Scientist: The target is an N-acetyltransferase from Brevibacterium: MSAETADTGTAEPSPAPAPATFAELTEAKRVAFPLHTERLSLSLLAPSDAEGLWSYWQLPETSEWTSSRPASAEELMSERLAAGNTLVVRRRDDESSHPETAPILGEVLVKMQNAWSHPEVAHLARGTQAEIGCAFHPEATGHGFAREAVTAVLDLIVDLGIRRIEAFCMADNTASWRLLDRLGLRREGSYIGETLHRDHGWVDAYSYAILASEWQAKRS

The starting minibinder is: MLNELIEDFLAENPEIHSTQRAYDRFLRELKERLKEIGYDPDEKFSENEIHLHFHRAYRKAFRVDF

The predicted pose of the binder on its target:
């Protein structure tokens, strides 16, 4: 380096900003979509998926145990595309020339989070956690698709460097916490009468978590 | 000052101001939390303590459902 180019050889360039959303993380890491399982293909939500998602979100049973009940396909899509957190689940079809048109079976959500930390090490805690959710068309349940999809997503986000994964559900949503148990997540919280449900009154809630190291040990 | 700390937190968590509904949801949860702890701008709360409460309000207001 010549002396006329200024003494920039001793300073490292600033690191690129950390991804703020799951979609941004997958782009930065060059994740290849669709993500394939034995029977399923998962892709980031696109605007063209609106009708497919609305086909089950308009049904009362889909929002029975969720924090929101979207009023329209437009409201649902506006929030989901802005959040960048939604993987759409379709049946895998390796012979289709238009696999993105297959019916949507459901979704898996991945919400990026910062772990809380002491300020001196906050840069090491940034973007190290995720919260997961899922919802499936009622007609797609009972086939093990949710377990298969969530398993693939857990494999992916652990490979992307997520250290701790959390999930939250109402205790009366029996299908959800049974799935979390089968996936091997730990129930870390039981919150008695914490949530006022729009139809069921005061209900209990559960929190679940697993560390990436624990997930990796189960999978090897 | 509380306003400066909020602005920094919003910069770290852009989901909060992605829509007016998101912003109102965060503010509602934050206001309730600050009331519960007896926040007083004239008392000395460390910035780290305030940041913890912002973090907790954000986490509660923006949970996803499994």
């Amino acid at each position: 380096m010549s002396a006329e180019t200024a003494d920039t050889g001793t300073a490292e360039p600033s690191p690129a900003p950390a991804p703020a959303t799951f979609a941004e993380l997958t782009e930065a890491k060059r994740v290849a979509f669709p993500l394939h399982t034995e029977r399923l293909s998962l892709s980031l939500l696109a605007p063209s998926d609106a009708e497919g998602l609305w086909s089950y979100w308009q049904l009362p049973e889909t929002s029975e145990w969720t924090s929101s009940r979207p009023a329209s396909a437009e409201e649902l899509m506006s929030e989901r595309l802005a959040a960048g957190n939604t993987l759409v689940v379709r049946r895998r079809d390796d012979e289709s020339s238009h696999p993105e048109t297959a019916p949507i079976l459901g979704e898996v959500l991945v919400k990026m989070q910062n772990a809380w930390s002491h300020p001196e090490v906050a840069h090491l805690a940034r973007g190290t956690q995720a919260e997961i959710g899922c919802a499936f068309h009622p007609e797609a349940t009972g086939h093990g698709f949710a377990r298969e999809a969530v398993t693939a997503v857990l494999d992916l986000i652990v490979d992307l460097g997520i250290r701790r994964i959390e999930a939250f559900c109402m205790a009366d949503n029996t299908a959800s916490w049974r799935l979390l148990d089968r996936l091997g997540l730990r129930r870390e919280g039981s919150y008695i009468g914490e949530t006022l449900h729009r139809d069921h009154g005061w209900v209990d809630a559960y929190s679940y978590a697993i560390l990436a190291s624990e997930w990796q040990a189960k999978r090897s | 000052m509380l306003n400066e700390l909020i602005e920094d937190f919003l910069a770290e968590n852009p989901e909060i101001h992605s829509t007016q509904r998101a912003y109102d949801r965060f503010l509602r949860e934050l206001k309730e939390r600050l009331k519960e702890i007896g926040y007083d701008p004239d008392e000395k709360f460390s910035e780290n303590e305030i940041h913890l409460h912002f973090h907790r309000a954000y986490r509660k207001a923006f949970r996803v459902d499994f």

Colleague: All structures and outcomes here are computed, and would take experiments to confirm.

Scientist: What does mutating binder histidine 51 to tyrosine do?

Colleague: It is predicted to stabilize the complex, and becomes the current lead. In helix 4, histidine only grazes target Trp116, whereas tyrosine rests against target Pro15, plausibly because aromatic rings pair well with proline. The binder also shifts: its Glu15 reaches target Ala83 and its Thr19 reaches target Glu75 and Glu79, while its His55 leaves target Trp116 and its Arg59 loses a salt bridge to target Glu166.

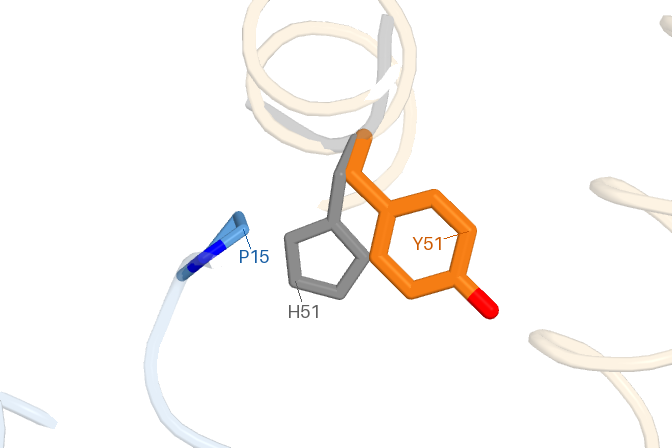
Histidine 51 to tyrosine near target Pro15, with the old binder overlaid on the new pose, the old side chain gray, the new orange and the target blue. In every panel, a dashed line is a polar contact in that particular model; the text counts only contacts that most of the models share.

Scientist: What about arginine 21 to glycine with tyrosine 58 to isoleucine?

Colleague: That is a large predicted loss. In helix 3, binder Arg21 forms salt bridges with target Glu75 and Glu79, and in helix 4, Tyr58 hydrogen-bonds to target Lys111. The candidate cannot be placed reliably. Neither new side chain could make those bonds, but either mutation might be responsible.

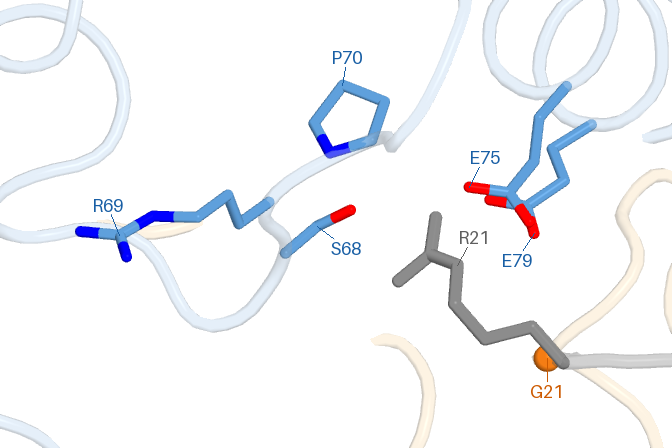
Arginine 21 to glycine, overlaid on the earlier pose, near target Ser68, Glu75 and Glu79.

Scientist: And tyrosine 51 to phenylalanine?

Colleague: The calculation disfavors it, and its placement is uncertain. Phenylalanine keeps the ring that meets target Pro15, so the hydroxyl seems to matter, though no hydrogen bond to the target explains why.

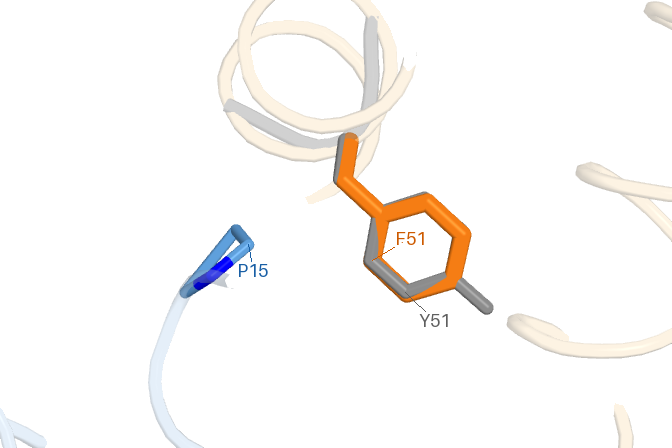
Tyrosine 51 to phenylalanine, overlaid on the earlier pose, beside target Pro15.

Scientist: How does proline 14 to tryptophan fare?

Colleague: It underperforms badly in silico. This helix 2 proline just brushes target Ala82, and the candidate has no dependable binding geometry. A bulky indole may crowd the site, or proline's rigidity may help shape the binder.

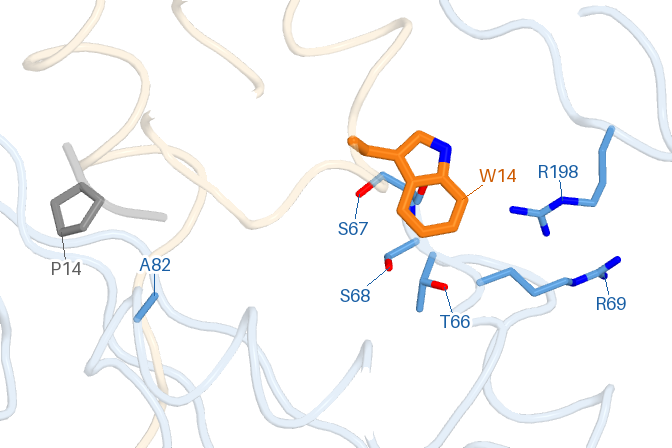
Proline 14 to tryptophan, overlaid on the earlier pose, near target Ser67, Arg69 and Ala82.

Scientist: Suppose we mutate valine 64 to isoleucine and aspartate 65 to proline?

Colleague: The pair is inferior by the score. In the binder's tail, isoleucine keeps valine's contacts with target Leu109, Lys111, Glu131 and Ile132. Proline still touches target Thr66 but loses aspartate's hydrogen bonds to target Ser67 and Cys134. Lacking both a polar side chain and a backbone NH, it is the likelier cause, though the mutations are not separated and the whole binder shifts.

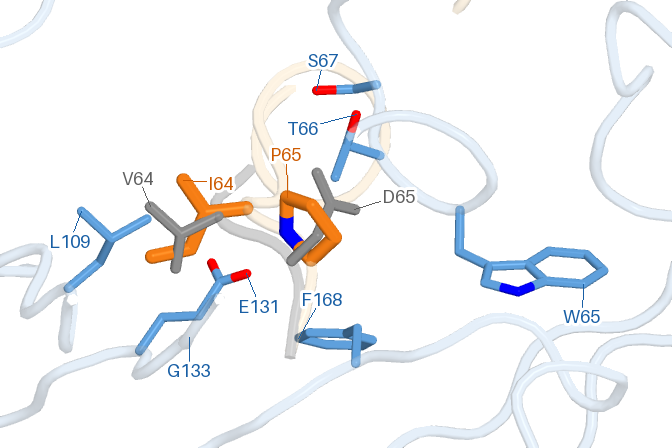
Valine 64 to isoleucine and aspartate 65 to proline, near target Thr66, Ser67, Leu109 and Glu131.

Scientist: What happens with tyrosine 58 to tryptophan?

Colleague: It is predicted to destabilize the complex greatly. Tyrosine lies against target Lys111 and hydrogen-bonds to it. With tryptophan no trustworthy arrangement emerges, perhaps because the larger ring does not fit.

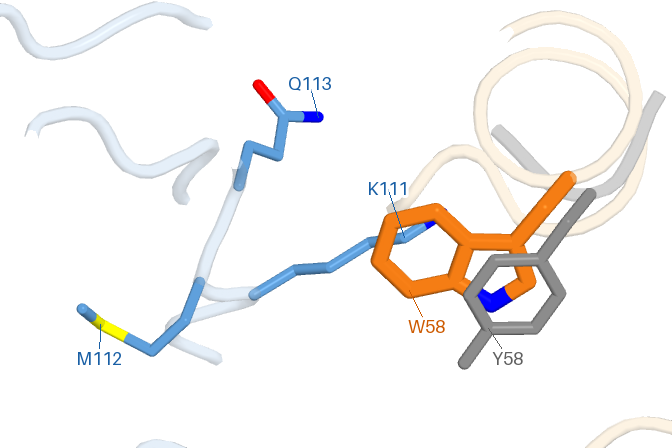
Tyrosine 58 to tryptophan, beside target Lys111, Met112 and Gln113.

Scientist: And tyrosine 58 to methionine?

Colleague: It is strongly disfavored too, with its contacts unresolved. Since a flexible chain and a larger ring both fare poorly, tyrosine's particular shape and polarity may suit the space beside target Lys111.

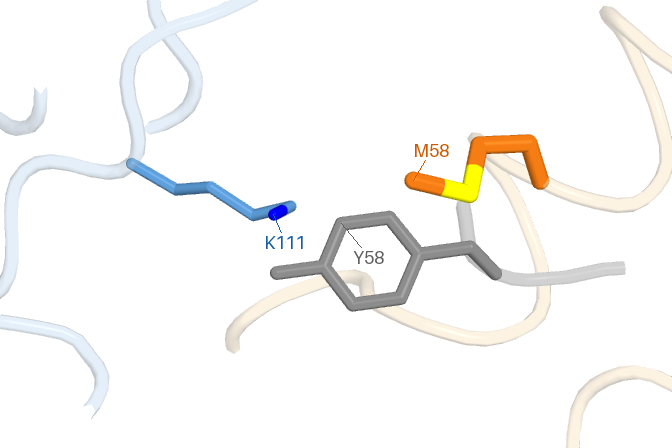
Tyrosine 58 to methionine, beside target Lys111.

Scientist: What does arginine 25 to lysine give?

Colleague: A predicted loss. From helix 3, arginine forms a salt bridge with target Glu79, while lysine holds no lasting target contact despite its equal charge, possibly for lack of reach. The binder moves, and its Thr19 also lets go of target Glu75 and Glu79.

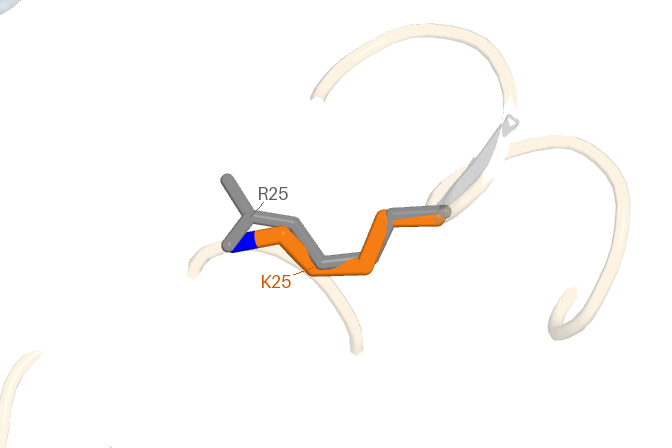
Arginine 25 to lysine, with the old binder overlaid on the new pose.

Scientist: How about phenylalanine 66 to isoleucine?

Colleague: This candidate underperforms in silico. The binder's terminal phenylalanine sits in a largely hydrophobic pocket that includes target Ile132, Val150, Leu179 and Leu180. Isoleucine's position is uncertain, but a smaller, branched side chain probably fills that pocket less well.

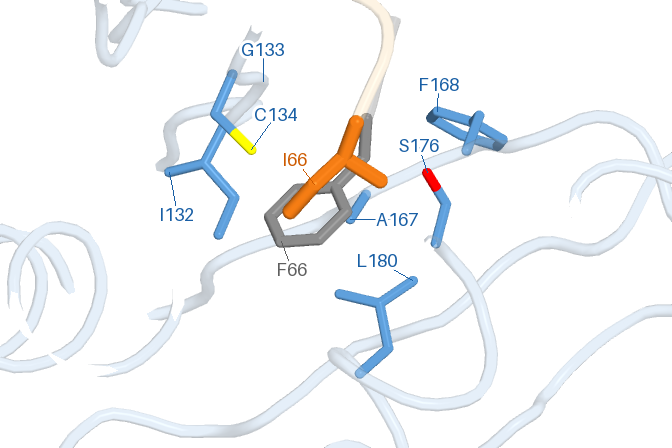
Phenylalanine 66 to isoleucine, among target Ile132, Cys134, Phe168 and Leu180.

Scientist: And arginine 63 to tyrosine?

Colleague: By the score it is far inferior, and it yields no credible pose. This tail arginine lies against target Phe168 and pairs with target Glu131. Tyrosine offers a flat surface but no positive charge, which suggests that the salt bridge matters.

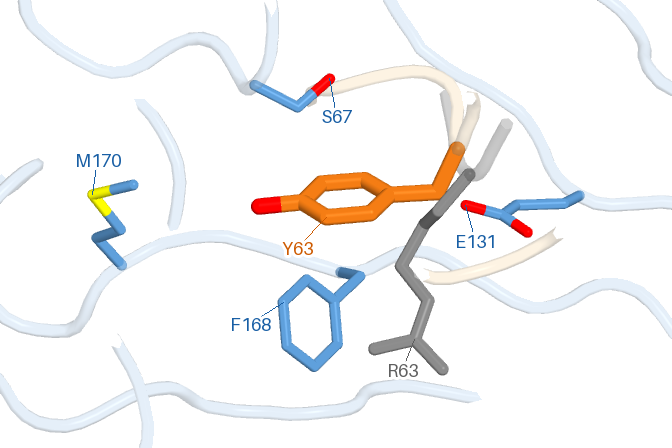
Arginine 63 to tyrosine, near target Glu131 and Phe168.

Scientist: What about asparagine 13 to glycine with arginine 59 to leucine?

Colleague: Together they bring a large predicted loss and leave the placement in doubt. Binder Asn13, in a loop, hardly meets target Ala18. Binder Arg59 contacts target Gln113 and Trp116 and hydrogen-bonds to the backbone of target Asn114. Leucine cannot supply that bond, and glycine may loosen the loop, so either could contribute.

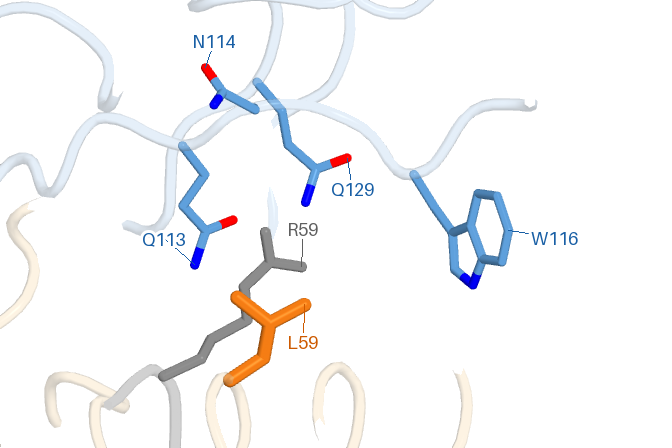
Arginine 59 to leucine, near target Gln113, Asn114 and Trp116.

Scientist: How do phenylalanine 45 to tyrosine and aspartate 65 to asparagine fare?

Colleague: The calculation favors them, and both enter the current lead. Loop position 45 has no persistent target contact either way. Asparagine keeps the contact with target Thr66 and the hydrogen bond to target Ser67's backbone, but loses those to that serine's side chain and to target Cys134. Binder Glu47, Asn48 and His55 gain contacts with target Pro15, Pro119 and Trp116 respectively, while binder Arg21 and Tyr58 lose hydrogen bonds. Better seating of helix 4 may outweigh the losses, but neither mutation can take sole credit.

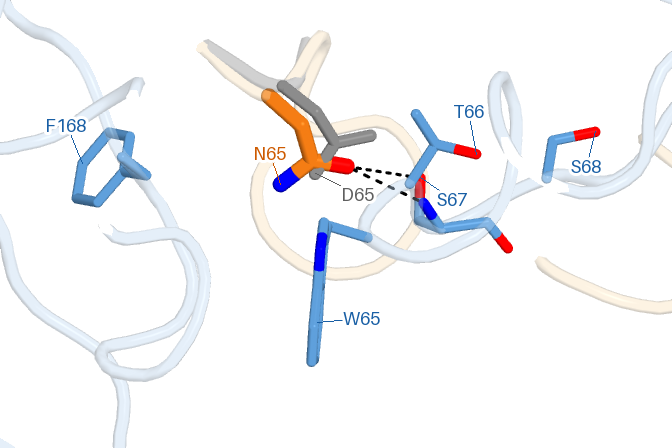
Aspartate 65 to asparagine, near target Thr66 and Ser67.

Scientist: What follows from glutamate 47 to lysine?

Colleague: It is predicted to destabilize the complex. Both side chains touch target Pro15, but binder Asn48 parts from target Pro119, and binder Tyr58 from target Lys111. Reversing the charge may unsettle helix 4.

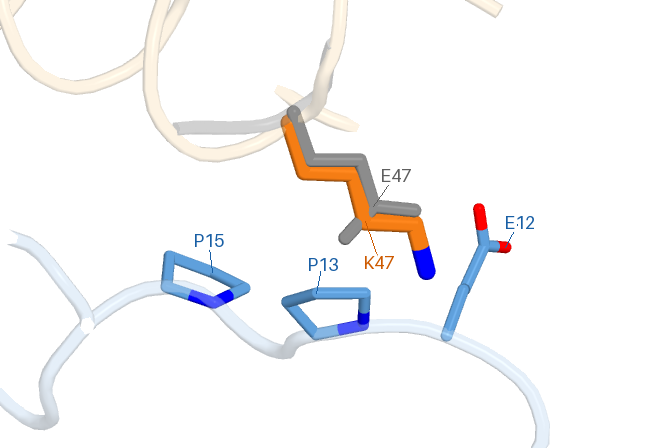
Glutamate 47 to lysine, near target Glu12, Pro13 and Pro15.

Scientist: And phenylalanine 62 to tryptophan?

Colleague: It underperforms severely in silico, with no reliable docking. This helix 4 residue hydrogen-bonds to target Lys111 through its backbone, which tryptophan could also do, so that contact does not explain the result.

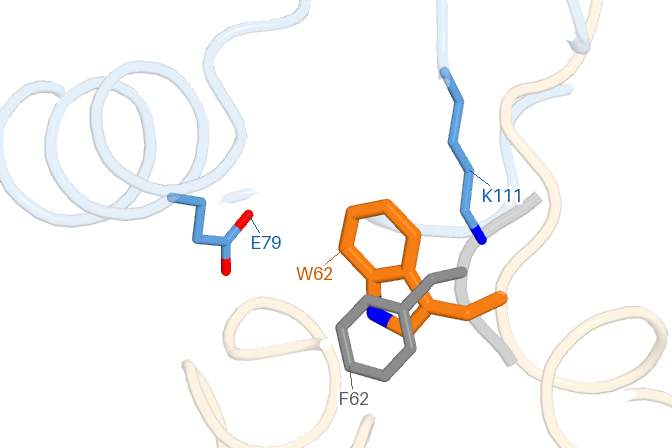
Phenylalanine 62 to tryptophan, near target Glu79 and Lys111.

Scientist: What if arginine 25 to lysine accompanies phenylalanine 62 to tyrosine?

Colleague: The calculation strongly disfavors that candidate, and its geometry is unresolved. In the current lead, Arg25 only skims target Ser67 and Ser68, and Phe62 has its backbone bond to target Lys111. Position 62 may have no room for extra atoms, but lysine alone is disfavored in an earlier lead, so the blame is unclear.

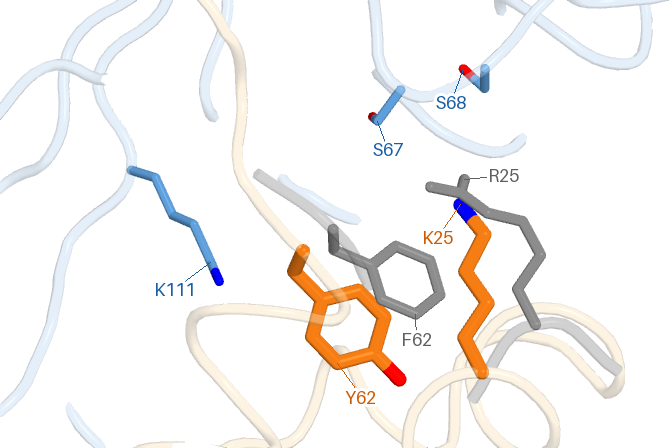
Arginine 25 to lysine and phenylalanine 62 to tyrosine, near target Ser67, Ser68 and Lys111.

Scientist: How about glutamate 15 to phenylalanine with threonine 19 to phenylalanine?

Colleague: The predicted loss is large, and no convincing complex emerges. Binder Glu15, in helix 2, forms a salt bridge with target Lys111, and Thr19, in the following loop, hydrogen-bonds to target Glu79. Bulky nonpolar rings presumably suit these charged partners poorly, though their separate effects are unknown.

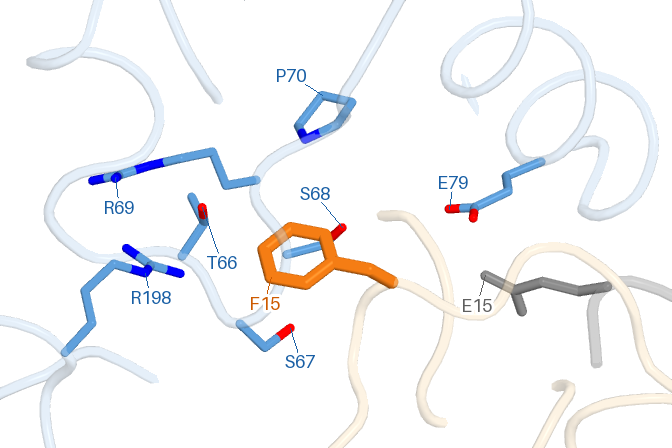
Glutamate 15 to phenylalanine, overlaid on the earlier pose, near target Ser67, Arg69 and Glu79.

Scientist: And glutamate 47 to tyrosine?

Colleague: It is much inferior by the score and cannot be positioned with certainty. Glutamate's contact with target Pro15 does not explain this. With lysine also disfavored, the negative charge may be useful here.

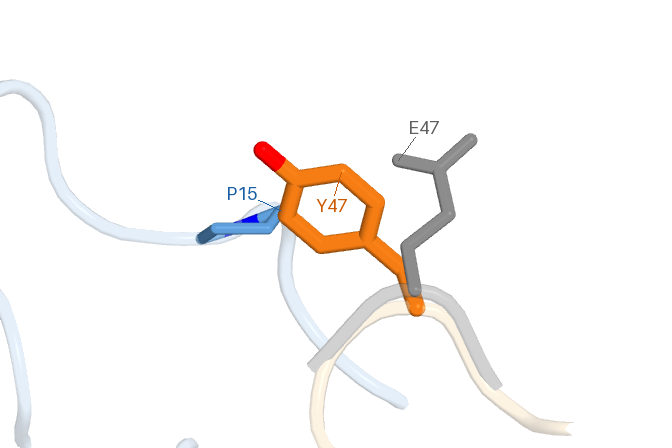
Glutamate 47 to tyrosine, overlaid on the earlier pose, beside target Pro15.

Scientist: What does histidine 55 to glutamate do?

Colleague: It gives a predicted gain and joins the current lead. Like histidine, glutamate leans from helix 4 onto target Trp116. Binder Ala22 now meets target Glu79 and binder Arg25 settles against target Ser68, while binder Tyr58 leaves target Lys111. The benefit may be indirect, since glutamate gains no new partner.

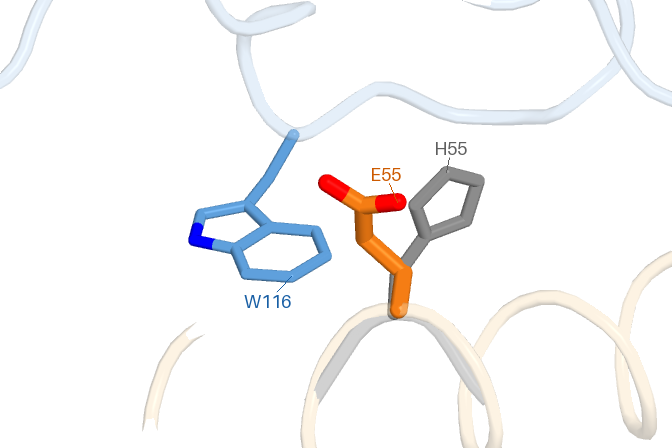
Histidine 55 to glutamate, beside target Trp116.

Scientist: Which candidate is best overall?

Colleague: That one, which is far superior to the start by the score and has a confidently predicted interface. It carries phenylalanine 45 to tyrosine, histidine 51 to tyrosine, histidine 55 to glutamate and aspartate 65 to asparagine: MLNELIEDFLAENPEIHSTQRAYDRFLRELKERLKEIGYDPDEKYSENEIYLHFERAYRKAFRVNF

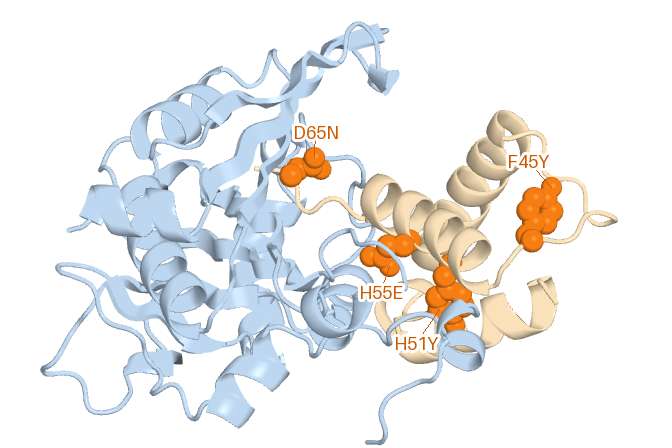
The final complex, with the target pale blue, the binder pale orange and side chains that differ from the start as orange spheres.

Scientist: So what does this target want from a binder?

Colleague: The predictions favor a tail with Phe66 in the hydrophobic pocket, an aliphatic Val64 beside target Leu109 and Ile132, Arg63 against target Phe168, and a polar residue 65 bonded to target Ser67's backbone. Along helix 4, they favor Glu47 and Tyr51 at target Pro15, with Leu52, Glu55 and Arg59 around target Trp116. Charged target residues are best met by complementary partners: binder Glu15 for target Lys111, and binder Thr19, Arg21 and Arg25 for target Glu75 and Glu79.

They also favor keeping binder Pro14, Tyr58 and Phe62, although Tyr58 ends without a steady target contact. They argue against adding bulk at those positions, trading polar contacts for nonpolar side chains, or assuming that a similar residue, such as lysine at 25 or phenylalanine at 51, will serve equally well.